# Designing a minibinder against beta-catenin-like protein 1

How do you cover a greasy helical surface when charged side chains sit right beside it? That is the problem on this lepidosaur beta-catenin-like protein 1, where leucines, isoleucines and aromatics share the site with glutamates and arginines. Our starting point is an 88-residue helical minibinder.

Target: MELYFKYLDGMQAAEKKIEGEKHDMVRRGEIIDDDTEDEFYLRRLDAGLFVLQLNCYIMAEICNASIPQVRQRVHQILNMRGSSLKIVRHIIKEYAENIGDGKNQEFRESEQKRILDLLENF

Starting binder: MNKKIAKPMVEVIEDAMEFIKENVDLDEEEYDKYYEKIFIRAAIPGVFRFASIFGGGSFDEILKAFRDDEEYREEFIKDFFEARKDNN

Backbone model:
């Protein structure tokens, strides 16, 4: 659980920096298109979002497949440390939305559904 | 397999297993079962995230390579366990 909080703090700092850059682009009259958003997403991944998304994903997996005491303890620590299940769910949803589709849209949609279904028992 | 993927995966998996061990008494067989389950589920998403970042093949092609290409899988597993030793 300490790794989750470490990367969450790092990502909040990176997110603030990126929002400042987006604000400056808009002030200059620049359009933030899909390619620009993809570039910002990759910067977030490099800044620690990759590890944060992986941590949240594994957290949901252990809550779905584990002993009730583990799920209960995860929920308790998140609330105690000033986080929430809502934050973790949001991170997992972004992960699922950004799975590359390659040449197989049906497979991508199946994986998205599987990941989002973890949230039903989280 | 790229150590950029394997090292973060080891860190996250070991943190999760340490958390489980602190909260539940697991025998050696139960511990290995959870470790294997988490490793397989984490390895697949990690490979896809890395491939997405660096413009690798399609999601389906990368997943198939991991399941079917023994050399690809063995290299990834080798890098994972090297990172696991360093993390300890």
């Amino acid at each position: 659980m300490e790794l989750y909080f470490k990367y969450l703090d790092g990502m909040q700092a990176a997110e603030k920096k990126i929002e400042g850059e987006k604000h400056d682009m808009v002030r200059r009259g620049e359009i933030i298109d899909d390619d620009t958003e993809d570039e910002f997403y990759l910067r977030r991944l490099d800044a620690g979002l990759f590890v944060l998304q992986l941590n949240c994903y594994i957290m949901a997996e252990i809550c779905n497949a584990s002993i009730p005491q583990v799920r209960q303890r995860v929920h308790q620590i998140l609330n105690m440390r000033g986080s929430s299940l809502k934050i973790v769910r949001h991170i997992i949803k972004e992960y699922a939305e950004n799975i590359g589709d390659g040449k197989n849209q049906e497979f991508r949609e199946s994986e998205q559904k599987r990941i989002l279904d973890l949230l039903e028992n989280f | 397999m790229n150590k950029k993927i394997a090292k973060p995966m080891v860190e996250v998996i070991e943190d999760a297993m340490e958390f489980i061990k602190e909260n539940v008494d697991l025998d050696e067989e139960e511990y290995d079962k959870y470790y294997e389950k988490i490793f397989i589920r984490a390895a697949i998403p990690g490979v896809f995230r890395f491939a997405s970042i660096f413009g690798g093949g399609s999601f389906d092609e990368i997943l198939k390579a991991f399941r079917d290409d023994e050399e690809y899988r063995e290299e990834f597993i080798k890098d994972f366990f090297e990172a696991r030793k360093d993390n300890n």

All structures and outcomes here come from computation, and none from measurement. Each trial mutates the parent sequence, meaning the best design so far, and is compared with it.

## Trial 1: V12K, D15K

With two lysines in the binder's first helix, the modelled interface deteriorates sharply. Val12 rests against target Leu3, Leu54 and Ile58 in the parent, and Asp15 hydrogen-bonds to the target's Met1 backbone. The mutant has no reliable placement, but burying charge and removing a hydrogen-bond acceptor are both plausible costs.

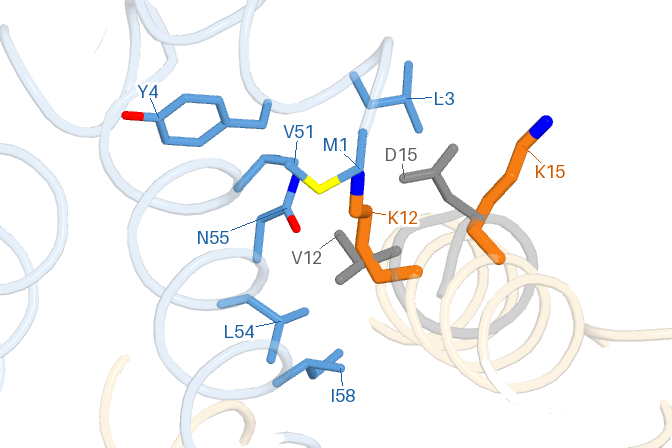
V12K and D15K near target Met1, Leu3, Leu54 and Ile58, with old side chains gray, new ones orange and target residues blue. The close-ups each come from a single predicted structure, whose polar contacts are dashed; the description keeps to bonds found in a majority of the models.

## Trial 2: E11D, R41Y, A42G

These mutations leave the modelled interface essentially unchanged. Tyr41 gives up the arginine's salt bridge to target Glu61, but also removes a positive charge near target Arg114, so the effects may cancel. Gly42 loses contact with target Ile58, and position 11 stays peripheral. The parent is retained.

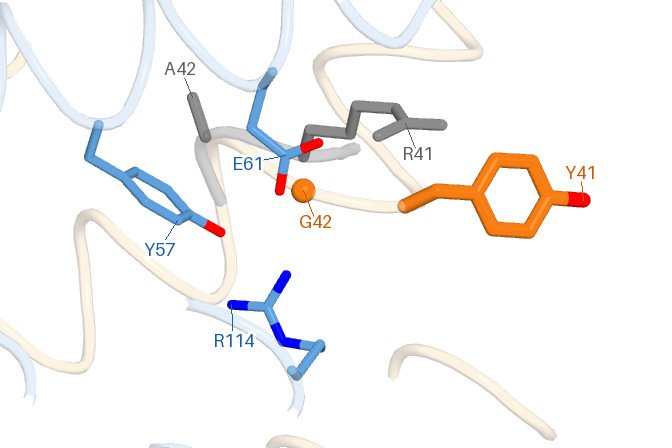
R41Y and A42G beside target Tyr57, Glu61 and Arg114, with the old binder overlaid on the new pose.

## Trial 3: V12T, D15A, A16E

This set is predicted to destabilize the complex, and no dependable pose emerges. Threonine brings a hydroxyl to valine's hydrophobic seat, alanine cannot reproduce aspartate's hydrogen bond, and Glu16 adds charge where alanine grazed target Ile58. Any of them could be responsible.

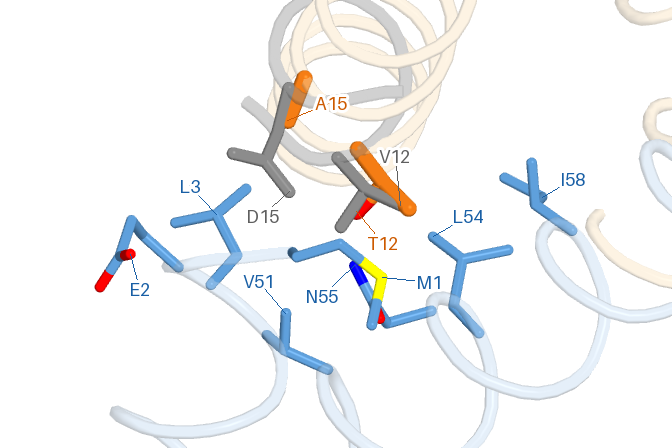
V12T and D15A near target Met1, Leu3, Leu54 and Ile58.

## Trial 4: K37Y, D60E

Here the modelled interface improves greatly. Lys37, in the second helix, had no lasting contact, whereas Tyr37 hydrogen-bonds to target Glu61 and lies against Ala65. In the third helix, Glu60 reaches one methylene further than aspartate, adding a hydrogen bond to target Asn104 and contact with Phe107. Either or both may drive the gain, and both enter the parent sequence.

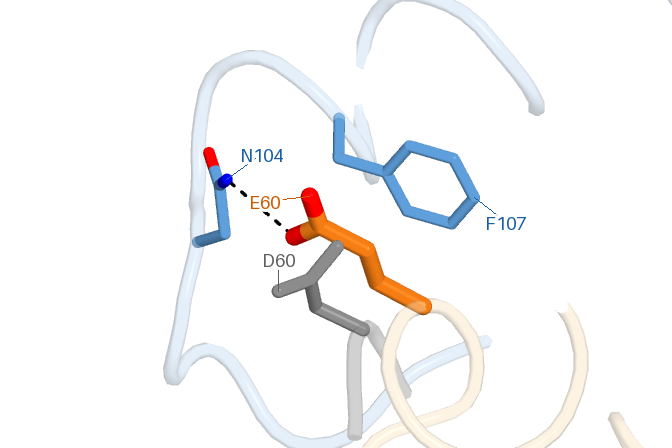
D60E beside target Asn104 and Phe107.

## Trial 5: V12M, I20W, F50D

The trio is predicted to destabilize the complex severely, leaving no trustworthy pose. Met12 and Trp20 may crowd the first helix's contact face, while Asp50 puts a carboxylate where the binder's ring met target Leu45 and Phe50.

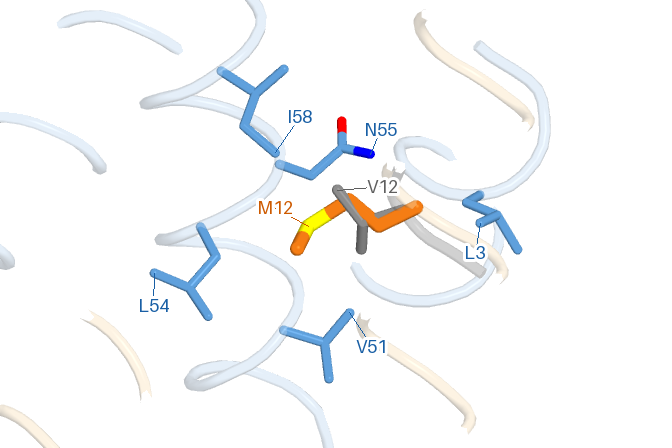
V12M among target Leu3, Val51, Leu54, Asn55 and Ile58.

## Trial 6: F50Q, S58D

The modelled interface comes out about even. Gln50 abandons target Leu45 and Phe50, and Asp58, in a loop, has no steady partner. The binder shifts, however, bringing its Pro45 onto target Tyr57 and its Leu63 onto target Phe107, which may compensate. Neither mutation is kept.

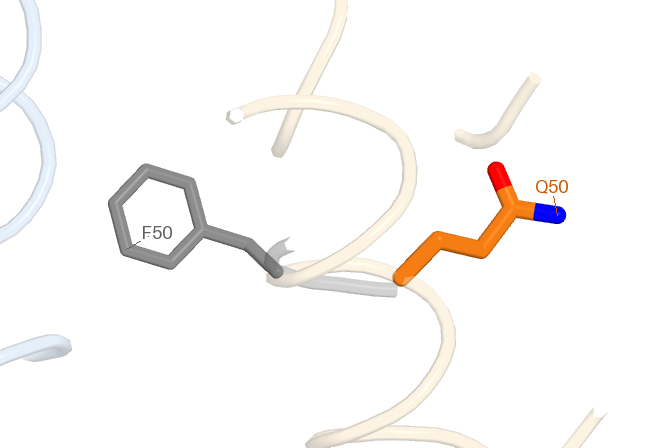
F50Q, with the old binder overlaid on the new pose and no target residue near enough to draw.

## Trial 7: A42V, S58Q

With this pair, the modelled interface deteriorates. Ala42 fits against target Tyr57, Ile58 and Glu61, but Val42 keeps only Ile58, and the pose moves. Gln58 finds no partner, so the likelier explanation is that a branched side chain is too bulky at position 42.

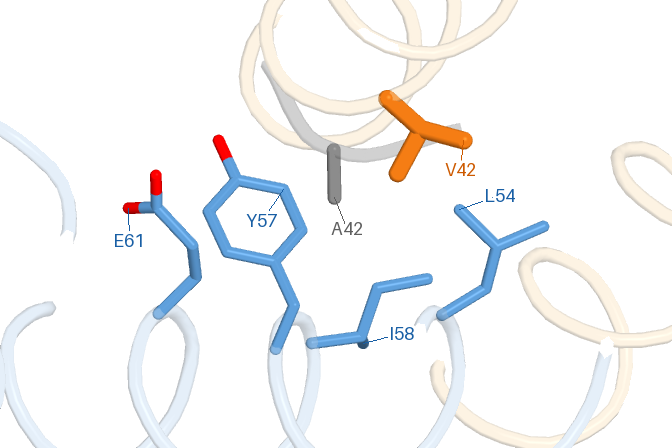
A42V beside target Leu54, Tyr57, Ile58 and Glu61.

## Trial 8: P8R, N23R

Two arginines in the first helix are predicted to destabilize the complex markedly. Arg8 keeps proline's contacts with target Phe50 and Val51, but brings charge to that nonpolar patch. Arg23 lies against target Arg73 as asparagine did, now probably with repulsion.

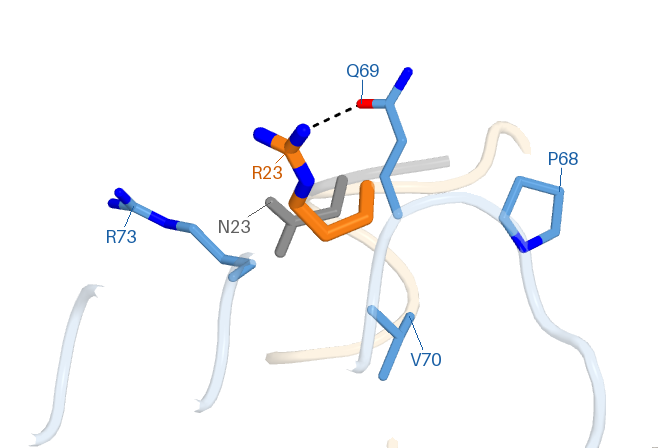
N23R near target Pro68, Gln69, Val70 and Arg73.

## Trial 9: P8T, R67V

The modelled interface improves with these two. Thr8 keeps target Val51 but releases Phe50, and position 67 is off the interface before and after. Elsewhere, binder Asp15 gains contact with target Met1, and binder Ile53 with target Leu45. Replacing a helical proline may let the binder settle, though that effect is not isolated. Both are carried forward.

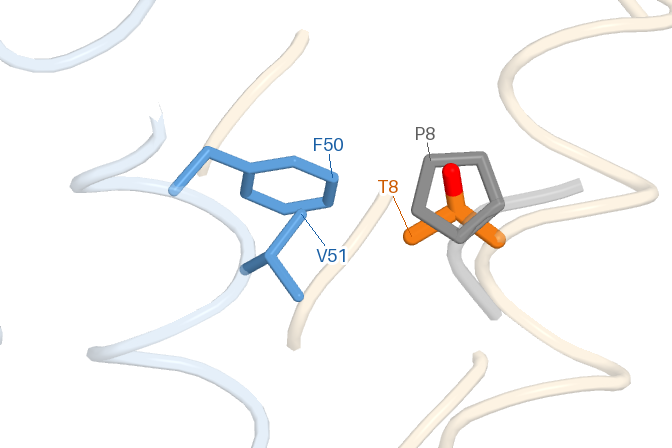
P8T beside target Phe50 and Val51.

## Trial 10: V24M, R41N, F54R

A large deterioration of the modelled interface follows. Met24 gains contact with target Ile67, but Asn41 loses the salt bridge to target Glu61. Arg54 trades the ring's packing on target Leu42 and Leu45 for a salt bridge with Asp46, probably a poor exchange, since exposed ion pairs compete with water.

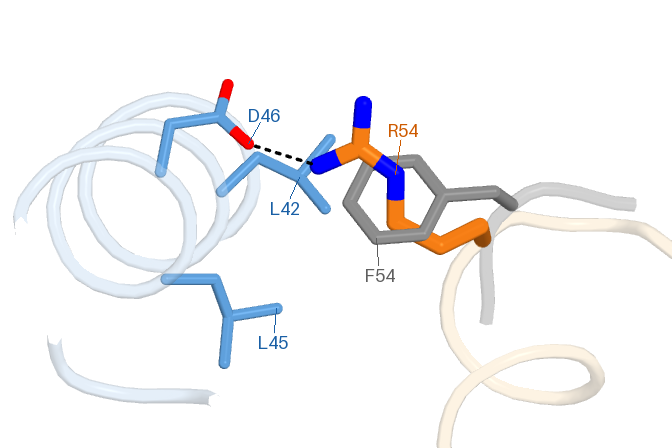
F54R near target Leu42, Leu45 and Asp46.

## Trial 11: R49N

This single mutation is predicted to stabilize the complex. Arg49 hydrogen-bonded to target Tyr57 and Tyr95 and paired with Glu111, but also sat near the target's Arg114. Asn49 keeps contact with target Tyr95 and Ile99 and hydrogen-bonds to the Gly100 backbone. A compact, neutral amide apparently suits this spot of mixed charge better, and it joins the parent sequence.

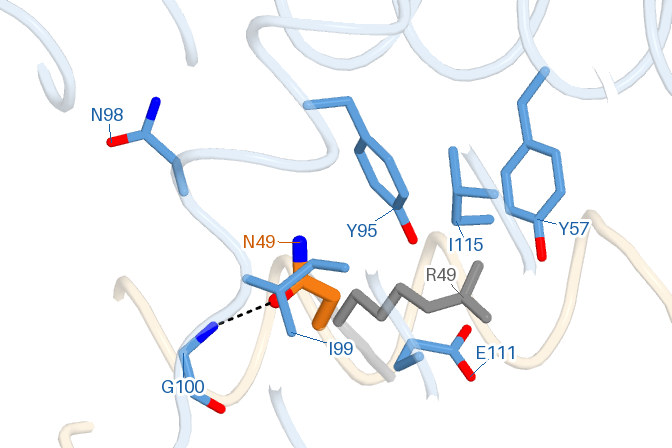
R49N among target Tyr57, Tyr95, Ile99, Gly100 and Glu111.

## Trial 12: F50L, F54S

Replacing both rings in the second helix is predicted to destabilize the complex. Leu50 still meets target Phe50 and picks up Tyr95, while Ser54 only brushes target Leu42. Both lose target Leu45, so thinner hydrophobic cover is a reasonable explanation.

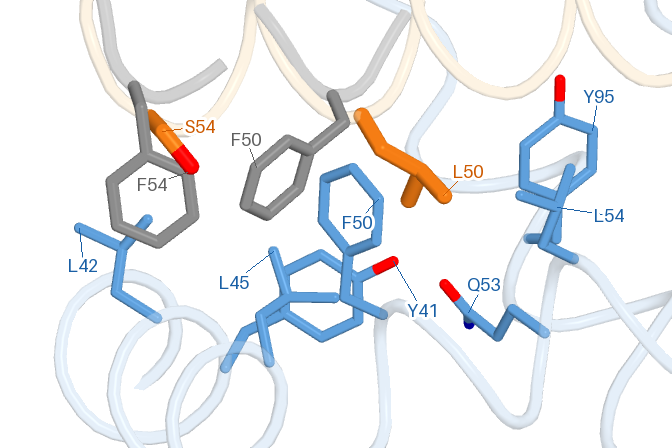
F50L and F54S near target Leu42, Leu45, Phe50 and Tyr95.

## Trial 13: E11Q, F48L, R84K

Together these improve the modelled interface, although the contacts do not show why. Gln11 skims target Leu3 as glutamate did, and positions 48 and 84 have no steady partners before or after. All three pass into the parent sequence.

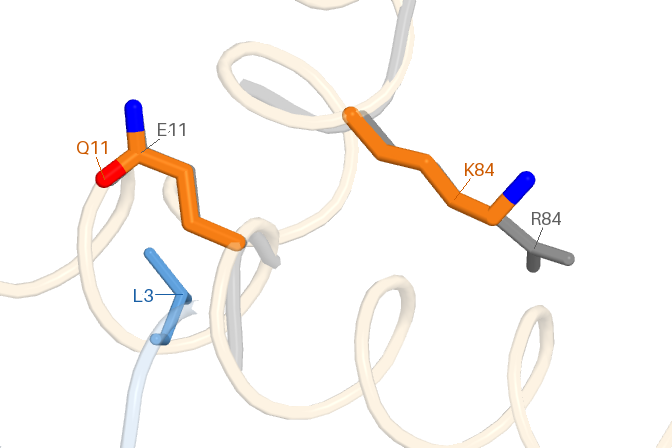
E11Q and R84K, with target Leu3.

## Trial 14: F50V, E60D

The modelled interface deteriorates on shortening these side chains. Val50 retains target Phe50 but loses Leu45. Asp60 still touches target Phe107 but no longer bonds to Asn104, which fits the idea that glutamate's reach mattered in trial 4.

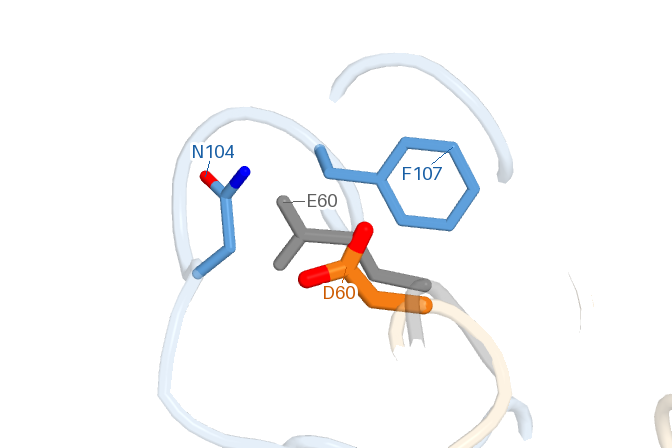
E60D beside target Asn104 and Phe107.

## Trial 15: Q11L, G57D, D79E

This combination is predicted to destabilize the complex. Leu11 makes firmer contact with target Leu3, but binder Asn49 slips off target Tyr95. Glu79 is away from the interface. Asp57 replaces a loop glycine that grazed target Asp101, so repulsion or loop strain may contribute.

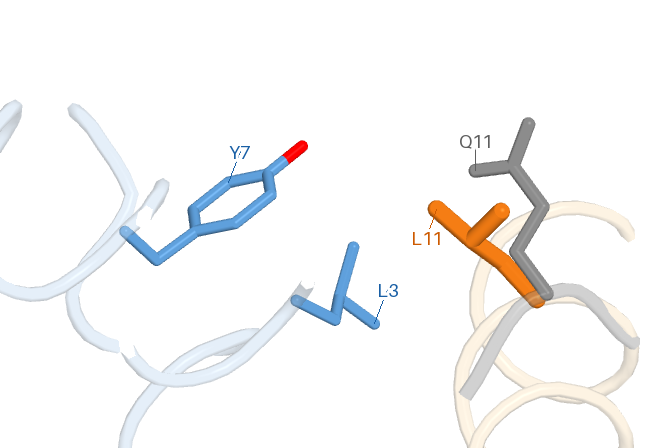
Q11L near target Leu3 and Tyr7.

## Trial 16: D15E, F54Y

The modelled interface holds roughly steady. Glu15 preserves aspartate's hydrogen bonds to the backbone of target Met1, Glu2 and Leu3, suggesting either carboxylate can serve. Tyr54 sits more loosely than phenylalanine, only skirting target Leu42 and Asp46. The parent stays.

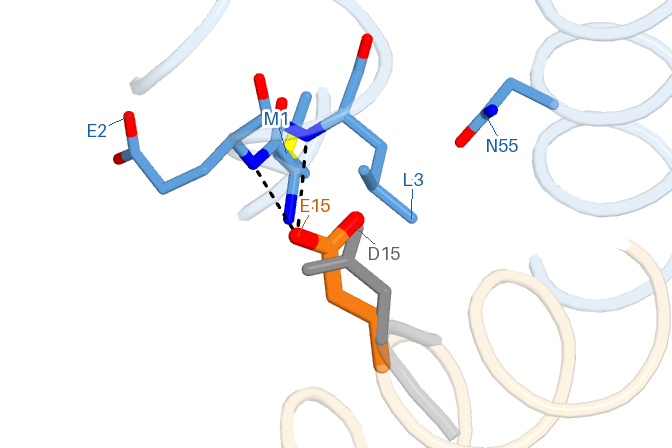
D15E near target Met1, Glu2, Leu3 and Asn55.

## Trial 17: N23R, A42G

These mutations are predicted to destabilize the complex. Arg23 gains a hydrogen bond to target Gln69 but again faces Arg73, and Gly42 loses alanine's close fit with target Tyr57 and Ile58. Gly42 was tolerated in trial 2's combination, which casts more suspicion on the arginine.

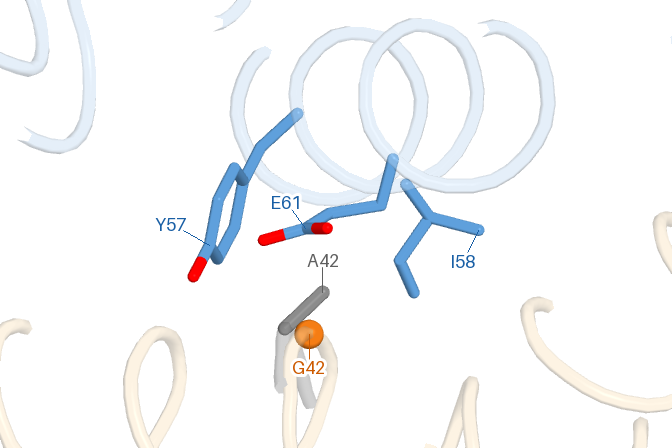
A42G beside target Tyr57, Ile58 and Glu61.

## What this target wants from a binder

The best design comes from trial 13 and carries P8T, E11Q, K37Y, F48L, R49N, D60E, R67V and R84K. Its modelled interface is confidently placed and much improved over the start.

Final binder: MNKKIAKTMVQVIEDAMEFIKENVDLDEEEYDKYYEYIFIRAAIPGVLNFASIFGGGSFEEILKAFVDDEEYREEFIKDFFEAKKDNN

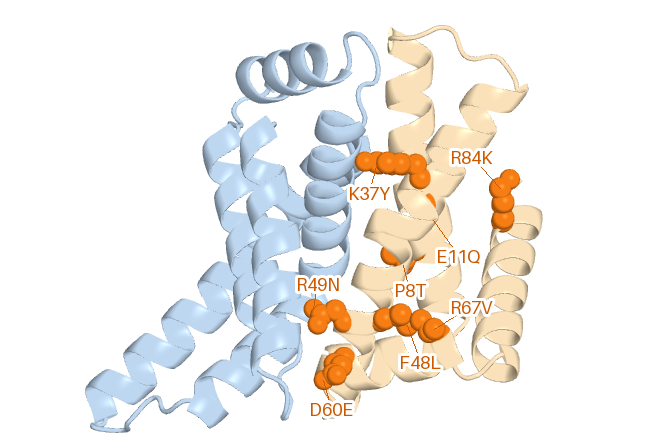
The final complex, with the target pale blue, the binder pale orange and mutated side chains as orange spheres.

The predictions favor a close-fitting hydrophobic core. Binder Val12, Ile38 and Ala42 converge on target Ile58, while binder Phe19 spans target Met1, Ile62, Val74 and Ile77. Binder Phe50 and Phe54 cover target Leu45, though each can be exchanged in some combinations, and binder Phe59 meets target Ile99 and Phe107.

Around that core, they favor well-placed polar groups: a carboxylate at 15 for the target's N-terminal backbone, Tyr37 toward target Glu61, a small amide at 49 for target Gly100, and glutamate at 60 to reach target Asn104.

They disfavor designs with charge at binder positions 8, 12, 50 or 54, arginine at 23 or 49 near the target's own arginines, or extra bulk at 42. Only R49N was tried alone, so the other preferences are inferences from combined mutations.